Client: The target is a DSBA oxidoreductase from Halococcus, possibly a single domain: MSERENTLVEYADYSCPFCYLAHRSLEQYRRTRDDALTVDWRPFDLRNEKRGPDGEIDDEADKGYPTEVEQRIGQLRTKFDADEMLSLDEVPKVDSLNAQVVSAYIRNEYPDQWAEVNAAIFDTLWEDGRDISDGGVLAEIAADAGVDRDETYDAIADDERRSQLFERFERARRDGVSDVPTFVVDGRTTTGVLSPEEIERFVSDP

The starting design is an 80-residue minibinder: MSSFLDFMRELIDELDLSEEELDEAENFYFSVLNIYVENGPSPEETFALARAQIERMSDPSIKEILTDLLDEAEEFERSQ

Here is the predicted structure of the unmutated complex.
């Protein structure tokens, strides 16, 4: 007999506006559950194809989004009552690598604080328009959750942690993930922003 | 925008899809757009990645609809 799943795999990148909206939808869904839902967060590098051999993203002249993406984000902002979300032209298009490193560090070393930090990273970029590639910004986020600032700076500076993160990005591609957000439950996969009702159906379908 | 993306958009608008089917087609359309525009692969690489995405889905009727949609977009691209 199939049961509703208590663990959801999520491939995501903080730099993706659809991932921010999926995060909002998932928070709404959690409020409807009578049991806990654990998110197995899997980092994904949305801008992988824009990285040079040194791992740095080339500075691009075009910092904008296609008009169709702006229109779809606007529709989803209305659908999810996400008035806090800035317009795409108000948010810097920055490398999320440092944010992903800090997120992974906190998930491993401070798992009880991870959900708070994860939400704060999304909100800092998409609601406040602040640069989440900045170590000082990330240290502030972590400090608000009780993690010493020096631990955050040390994590960002650690080349081994950066290498481990790139290995996880490679693993996501080997798992067949080509876009985010991507959700996996019991081997079943779906990509795109889901409503709370759609999330319920996804986690409940045996 | 790429002409195969415009073609996909038009097909979705013309199909008589249920509410659930339309939601799935919309998500898929924006996934293909995001793969092609943000990740920067060729059209050929985009189609291959999108097919892999369909293969991992569980609903056979949705997989059939999205496969047909992608086949038409790929044929349109080759005809250009």
């Amino acid at each position: 007999m199939s049961e509703r799943e208590n663990t959801l795999v999520e491939y995501a990148d903080y730099s993706c506006p659809f991932c921010y909206l999926a995060h909002r939808s998932l928070e709404q869904y959690r409020r409807t559950r009578d049991d806990a839902l654990t998110v197995d967060w899997r980092p994904f590098d949305l801008r992988n194809e824009k990285r040079g051999p040194d791992g740095e993203i080339d500075d691009e002249a075009d910092k904008g989004y296609p008009t169709e993406v702006e229109q779809r984000i606007g529709q989803l902002r209305t659908k999810f009552d996400a008035d806090e979300m800035l317009s795409l032209d108000e948010v810097p298009k920055v490398d999320s690598l440092n944010a992903q490193v800090v997120s992974a560090y906190i998930r491993n070393e401070y798992p009880d604080q991870w959900a708070e930090v994860n939400a704060a990273i999304f909100d800092t970029l998409w609601e406040d328009g602040r640069d989440i590639s900045d170590g000082g910004v990330l240290a502030e986020i972590a400090a608000d959750a009780g993690v010493d600032r020096d631990e955050t700076y040390d994590a960002i500076a650690d080349d081994e942690r950066r290498s481990q993160l790139f290995e996880r990005f490679e693993r996501a591609r080997r798992d067949g993930v080509s876009d985010v957000p991507t959700f996996v439950v019991d081997g079943r996969t779906t990509t795109g922003v889901l409503s709370p009702e759609e999330i319920e159906r996804f986690v409940s379908d045996p | 925008m790429s002409s195969f993306l415009d073609f996909m958009r038009e097909l979705i608008d013309e199909l008589d899809l249920s509410e659930e089917e339309l939601d799935e087609a919309e998500n898929f359309y924006f996934s293909v757009l995001n793969i092609y525009v943000e990740n920067g692969p060729s059209p050929e690489e985009t189609f291959a990645l999108a097919r892999a995405q369909i293969e991992r889905m569980s609903d056979p009727s949705i997989k059939e609809i999205l496969t047909d949609l992608l086949d038409e977009a790929e044929e349109f691209e080759r005809s250009q």

What is the site like?

Consultant: It spans helices, strands and loops, mixing charged side chains with nonpolar ones. Binder helix 2 makes most contacts: Phe30 lies against target Glu68 and Arg72, Asn27 hydrogen-bonds to target Val193's backbone, and Ser31 and Asn34 to target Asp179. Helix 3 meets target Ser178, Thr189 and Thr191. All structures and binding effects here are computed, not measured. Each design is compared with the incumbent, the best so far.

Client: Does p.Glu20Phe leave binding intact?

Consultant: Yes, and it is predicted to improve it. Binder Glu20, in helix 2, has no lasting contact, whereas phenylalanine rests against target Arg201. An aromatic face suits arginine's flat, charged end, which may outweigh a lost contact between binder Asn34 and target Asp179. This becomes the incumbent.

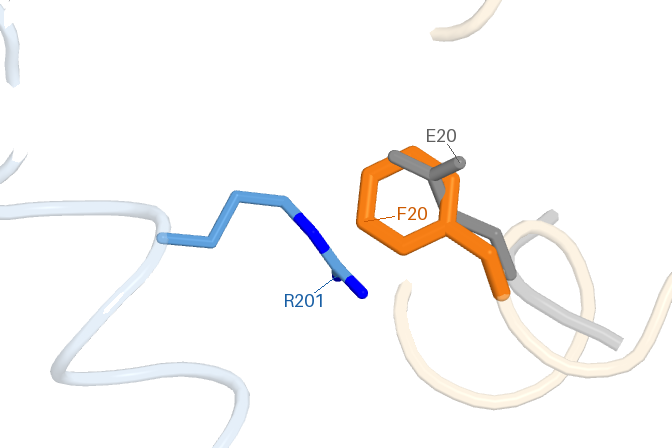
Binder edit p.Glu20Phe beside target Arg201, with the old side chain gray, the new one orange and target residues blue. The close-ups each come from a single predicted structure, whose polar contacts are dashed; a bond that most other predictions lack is treated as absent in the text.

Client: Classify the effect of p.Glu38Met/p.Asn39Gln/p.Pro43Ala/p.Ser61Glu on binding.

Consultant: Decreased, as modelled. In helix 2, Met38 keeps a backbone hydrogen bond to target Lys50 and meets target Tyr65 and Pro66. Gln39 reaches target Leu46, Ser178 and Asp179. Binder positions 43 and 61 stay out of contact, and Met1 loses target Glu68. The contacts don't explain the decline, and the incumbent stays.

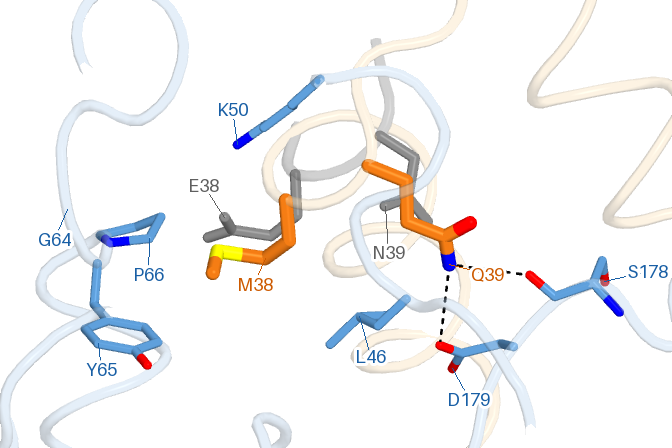
Edits p.Glu38Met/p.Asn39Gln with target Leu46, Lys50, Tyr65, Pro66, Ser178 and Asp179.

Client: Should I expect p.Leu33Tyr to boost binding?

Consultant: No, expect a decline. Binder Leu33, in helix 2, only grazes target Pro66, Glu68 and Val69, while tyrosine presses against Pro66 and Val69. Its bulk or hydroxyl may suit that nonpolar patch poorly, though the contacts show no penalty. Leucine stays.

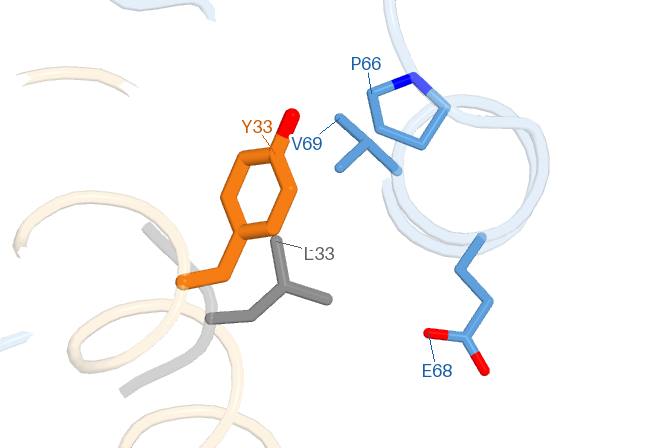
Edit p.Leu33Tyr with target Pro66, Glu68 and Val69.

Client: Suppose p.Asp23Pro/p.Leu49Glu were introduced. What would happen?

Consultant: Binding would probably weaken greatly, and no reliable complex emerges. Binder Asp23 normally lies against target Glu198, and binder Leu49 against target Ser178. Proline could disrupt helix 2, while glutamate puts charge into a packing position on helix 3. Either could be responsible; neither is kept.

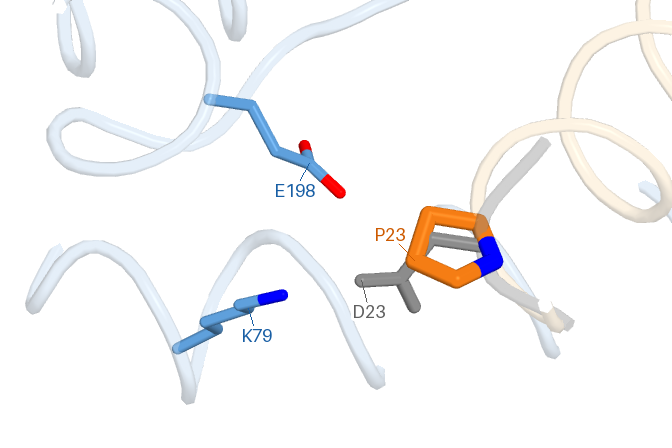
Edit p.Asp23Pro with target Lys79 and Glu198.

Client: Does p.Glu26Tyr leave binding intact?

Consultant: Yes, essentially untouched in the prediction. Both side chains merely brush target Arg72 from helix 2, so the ring apparently adds little. Binder Arg9 gains a salt bridge to target Glu68, but the incumbent stands.

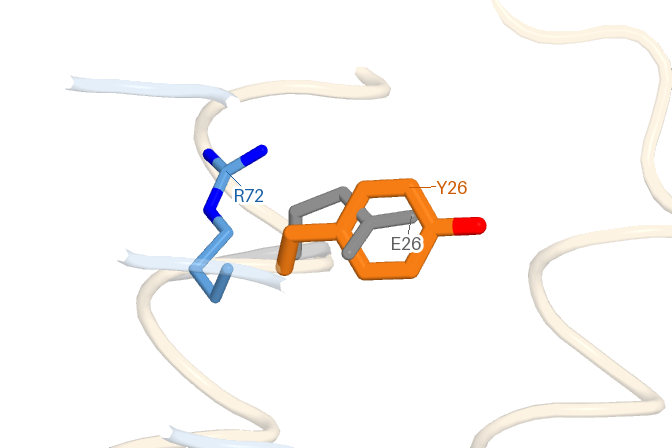
Edit p.Glu26Tyr beside target Arg72.

Client: How would you classify p.Met1Gly/p.Glu38Phe/p.Asn39Gln/p.Ser79Ala?

Consultant: Predicted binding is sharply decreased, with no dependable placement. In the incumbent, Met1 touches target Glu68, Glu38 bonds through its backbone to target Lys50, Asn39 makes only glancing contacts and Ser79 makes none. Without a trustworthy structure, the cause is unclear. The set is dropped.

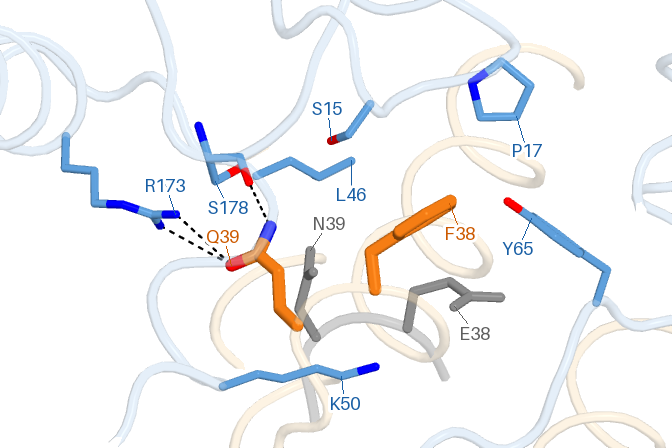
Edits p.Glu38Phe/p.Asn39Gln with target Leu46, Lys50, Tyr65, Arg173 and Ser178.

Client: Should I expect a boost from p.Ser58Glu?

Consultant: No, a decline is predicted. Binder Ser58, in the loop after helix 3, sits against target Arg188. Glutamate does too, but forms no salt bridge despite the opposite charge. The contacts leave the loss unexplained, and serine stays.

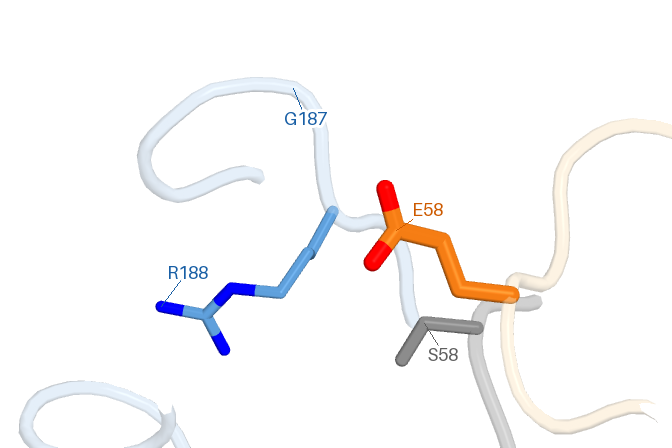
Edit p.Ser58Glu with target Gly187 and Arg188.

Client: Suppose we make p.Glu24Gln/p.Glu26Trp/p.Glu38Trp/p.Asn39Ile in helix 2?

Consultant: Probably little change at all. Trp26 settles against target Arg72, and Trp38 against target Lys50 and Asp62, while Gln24 and Ile39 only skim the surface. Position 38 loses its backbone hydrogen bond, and binder Asp59 nears the like-charged target Asp205. Gains and losses may cancel, so the incumbent holds.

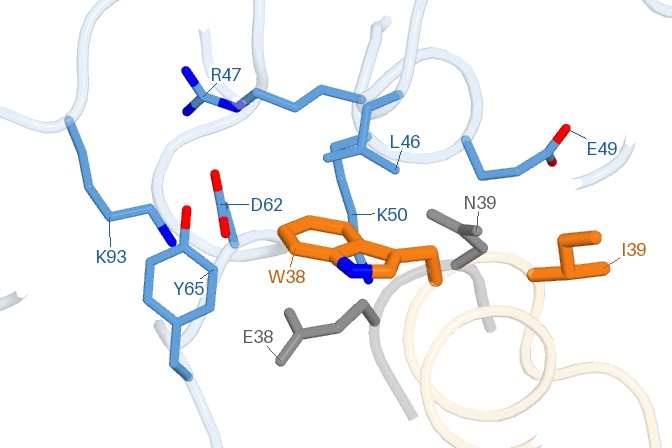
Edits p.Glu38Trp/p.Asn39Ile with target Leu46, Glu49, Lys50 and Asp62.

Client: Does p.Met57Thr/p.Ser61Val leave binding intact?

Consultant: Yes, and the prediction improves. Binder loop residue 57 grazes target Thr189 before and after, and residue 61, in helix 4, has no steady contact. Binder Arg56 shifts its hydrogen bond from target Gly176's backbone to Asp175's. That hardly explains the gain, which may be indirect. Both edits enter the incumbent.

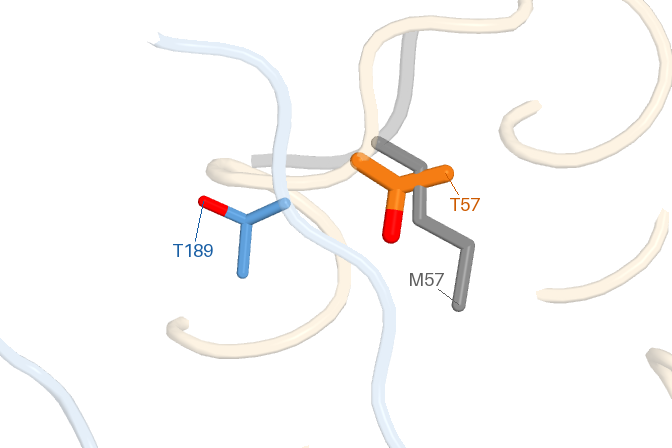
Edit p.Met57Thr beside target Thr189.

Client: Classify p.Glu38Ile/p.Thr57Glu as increasing, decreasing or not changing binding.

Consultant: Decreasing it greatly, by prediction. In this incumbent, Glu38 forms salt bridges with target Lys50 and Lys93, which isoleucine trades for contact with target Leu46 and Tyr65. Binder Glu57 still only brushes target Thr189. Binder Asp23 loses target Lys79 and Glu198, and Phe30 loses target Phe18, suggesting helix 2 shifts despite gains elsewhere. Neither edit can be blamed alone, and both are discarded.

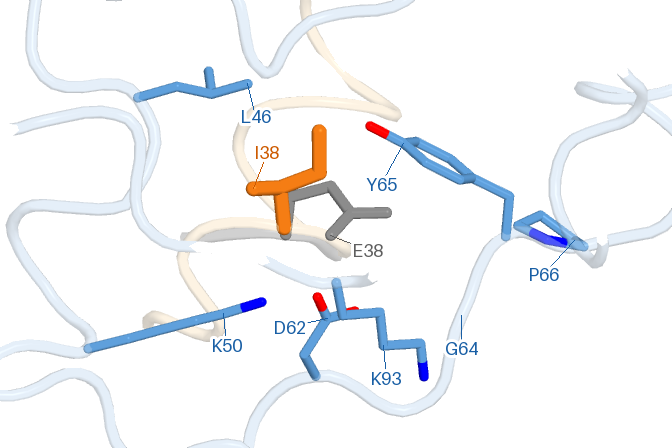
Edit p.Glu38Ile with target Leu46, Lys50, Tyr65 and Lys93.

Client: Should I expect p.Glu24Asp/p.Asn27Lys/p.Phe30Trp/p.Leu49Arg to boost binding?

Consultant: No, expect a steep decline, with no credible bound arrangement. Binder Glu24 is marginal, but Asn27 fits against target Gly192 and bonds to Val193's backbone, Phe30 nestles among target Phe18, Glu68, Val69 and Arg72, and Leu49 meets target Ser178. Larger side chains may crowd those three spots. The incumbent stays.

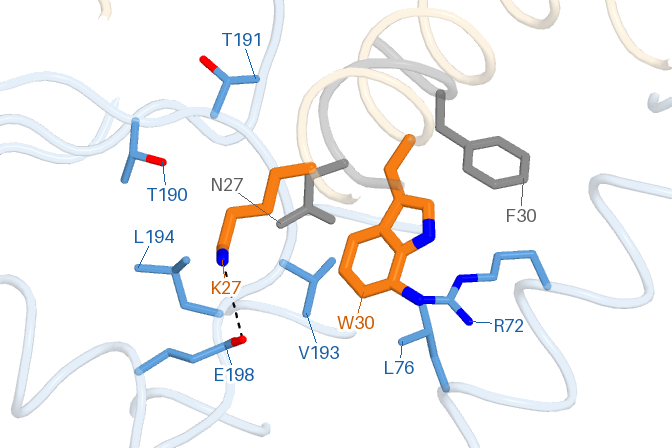
Edits p.Asn27Lys/p.Phe30Trp with target Arg72, Leu76, Thr191, Val193 and Leu194.

Client: What would happen with p.Tyr29Leu/p.Ile35Ala/p.Asn39Asp/p.Arg56Ser?

Consultant: Binding would probably weaken severely; the binder cannot be placed reliably. Leucine cannot reproduce binder Tyr29's hydrogen bond to target Glu68, alanine shortens Ile35 beside target Ser178, and Asp39 brings negative charge toward target Glu49. Serine lacks binder Arg56's reach to target Asp175, Gly176 and Thr189. Any could contribute, and none is kept.

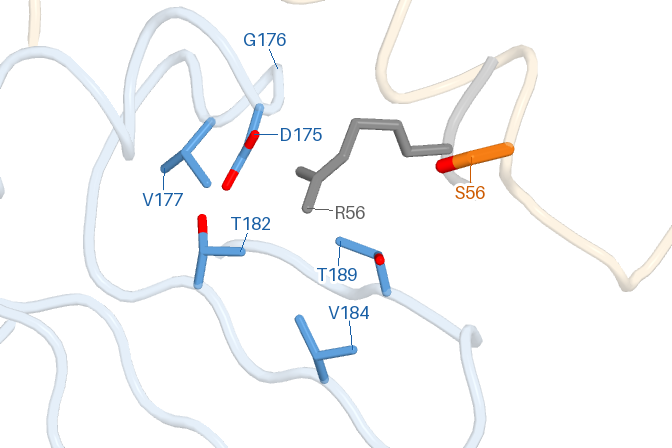
Edit p.Arg56Ser with target Asp175, Gly176 and Thr189.

Client: Does binding survive p.Phe30Glu/p.Ser31Asn/p.Leu33Met/p.Glu38Asp?

Consultant: It is predicted to be badly impaired, with no convincing complex. Glu30 replaces a well-surrounded ring with an acid near target Glu68. The edits also alter binder Ser31, which hydrogen-bonds to target Asp179, and the lightly touching Leu33, and shorten the acid pairing with target Lys50 and Lys93. Losing the ring is a plausible but unisolated cause. The incumbent remains.

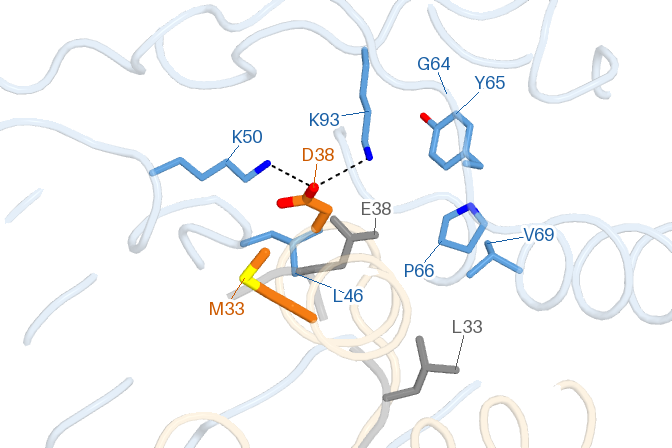
Edits p.Leu33Met/p.Glu38Asp with target Lys50, Pro66, Val69 and Lys93.

Client: How do you classify the effect of p.Pro41Phe?

Consultant: Predicted binding is increased. Binder Pro41, in the loop after helix 2, has no steady partner, but phenylalanine lies against target Glu49. Binder Leu33 and Glu38 also gain contact with target Pro66, while Ile35 loses target Ser178. The added surface or a more flexible loop may help. This is the new incumbent.

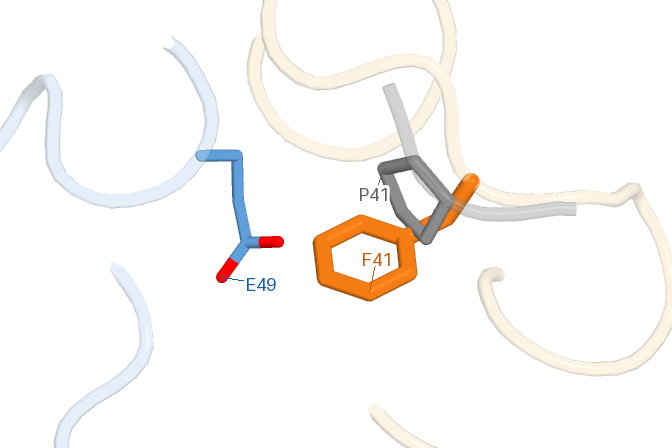
Edit p.Pro41Phe beside target Glu49.

Client: Should I expect a boost from p.Asp23Lys/p.Asn27His/p.Phe30Pro/p.Ile35Ser?

Consultant: No, expect a large decline and no reliable docking. The edits remove binder Asp23, with its salt bridge to target Lys79, along with Asn27's amide, Phe30's ring and the lightly engaged Ile35. Proline in the middle of helix 2 may also distort the main binding surface. The set is rejected.

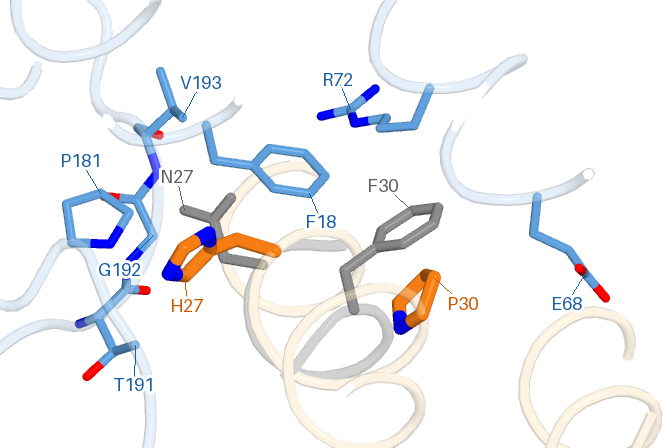
Edits p.Asn27His/p.Phe30Pro, laid onto the earlier design's pose, with target Phe18, Glu68, Arg72, Gly192 and Val193.

Client: Suppose p.Asn39Gln were introduced alone?

Consultant: Probably little change in binding. Binder Asn39 rests against target Glu49. The longer glutamine meets target Leu46 and hydrogen-bonds to Arg173, Asp179 and Ser178's backbone. At the helix's other end, however, binder Phe20 and Asp23 lose target Glu198, and the bridge to target Lys79 disappears, perhaps offsetting those gains. The incumbent is unchanged.

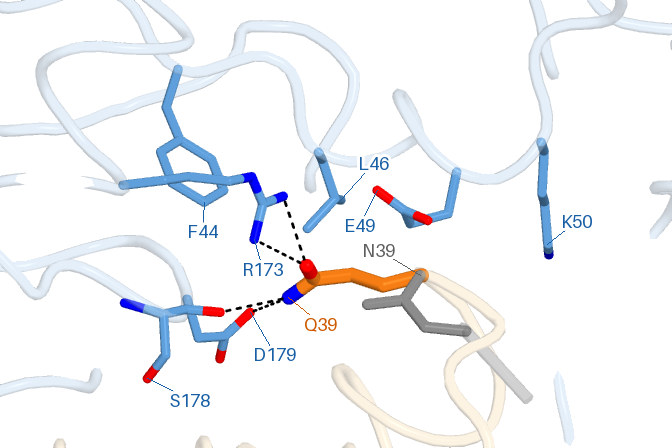
Edit p.Asn39Gln with target Leu46, Glu49, Arg173, Ser178 and Asp179.

Client: Does p.Glu24Met/p.Glu38Phe/p.Asn39Gln/p.Ala52Asn leave binding intact?

Consultant: Yes, and modelled binding improves. Binder Met24 gives target Leu194 a nonpolar partner. Phe38 gives up the salt bridges but escapes like-charge proximity to target Asp62, keeps the backbone bond to target Lys50 and spreads over Leu46, Arg47, Lys50, Asp62 and Tyr65. Binder Gln39 bonds to target Arg173 and Ser178, and Asn52, at a previously idle helix 3 position, to target Gly176's backbone. Binder Asp59 gains a salt bridge to target Arg201, while Phe41 loses its contact and Asn34 its hydrogen bond.

Phe38 and Gln39 also appear together in a much poorer design, so the credit belongs to this combination in this background. It becomes the incumbent.

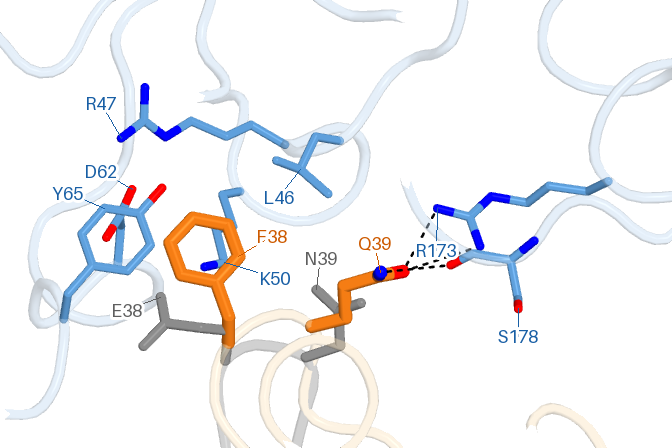
Edits p.Glu38Phe/p.Asn39Gln with target Leu46, Arg47, Lys50, Asp62, Tyr65, Arg173 and Ser178.

Client: Classify the effect of p.Phe20Asn/p.Asp23Lys.

Consultant: Decreased, as computed. Binder Asn20 loses the ring's contacts with target Glu198 and Arg201. Lys23 gains a salt bridge to target Glu198 but faces the like-charged Lys79, swapping one charge conflict for another. Binder Met24 also loses target Leu194. Removing the ring probably contributes, given its earlier benefit alone. Neither edit is kept.

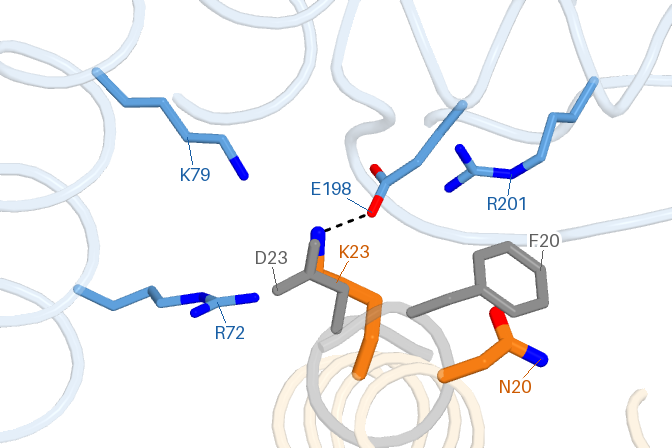
Edits p.Phe20Asn/p.Asp23Lys with target Arg72, Lys79, Glu198 and Arg201.

Client: Which design is best overall?

Consultant: The one carrying p.Glu20Phe/p.Glu24Met/p.Glu38Phe/p.Asn39Gln/p.Pro41Phe/p.Ala52Asn/p.Met57Thr/p.Ser61Val, predicted to bind far better than the start, with a confidently modelled interface: MSSFLDFMRELIDELDLSEFELDMAENFYFSVLNIYVFQGFSPEETFALARNQIERTSDPVIKEILTDLLDEAEEFERSQ

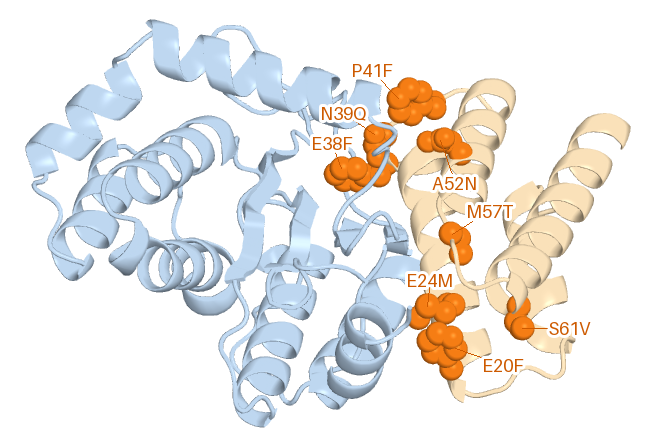
The final complex, with the target pale blue, the binder pale orange and side chains differing from the start as orange spheres.

Client: What does this target want from a binder?

Consultant: The predictions favor an unbroken helix 2 mixing nonpolar contacts with hydrogen bonds. Single edits support phenylalanine at binder position 20, facing target Arg201, and at 41, although that ring's contact does not persist. They also favor leucine over tyrosine at 33, and serine over glutamate at 58.

Evidence from grouped edits supports Phe30 against target Glu68, Val69 and Arg72, Met24 against target Leu194, and Phe38 around target Lys50 and Tyr65. Polar partners complete the interface: binder Asn27 for target Val193's backbone, Tyr29 for Glu68, Ser31 for Asp179, Gln39 and Gln53 for Ser178, and Asn52 and Arg56 for Gly176's backbone.

Avoid proline within helix 2, charge at binder position 49, and replacing Asn27 or Phe30, though all are tested only alongside other edits. Extra contact or a nearby opposite charge does not by itself improve predicted binding.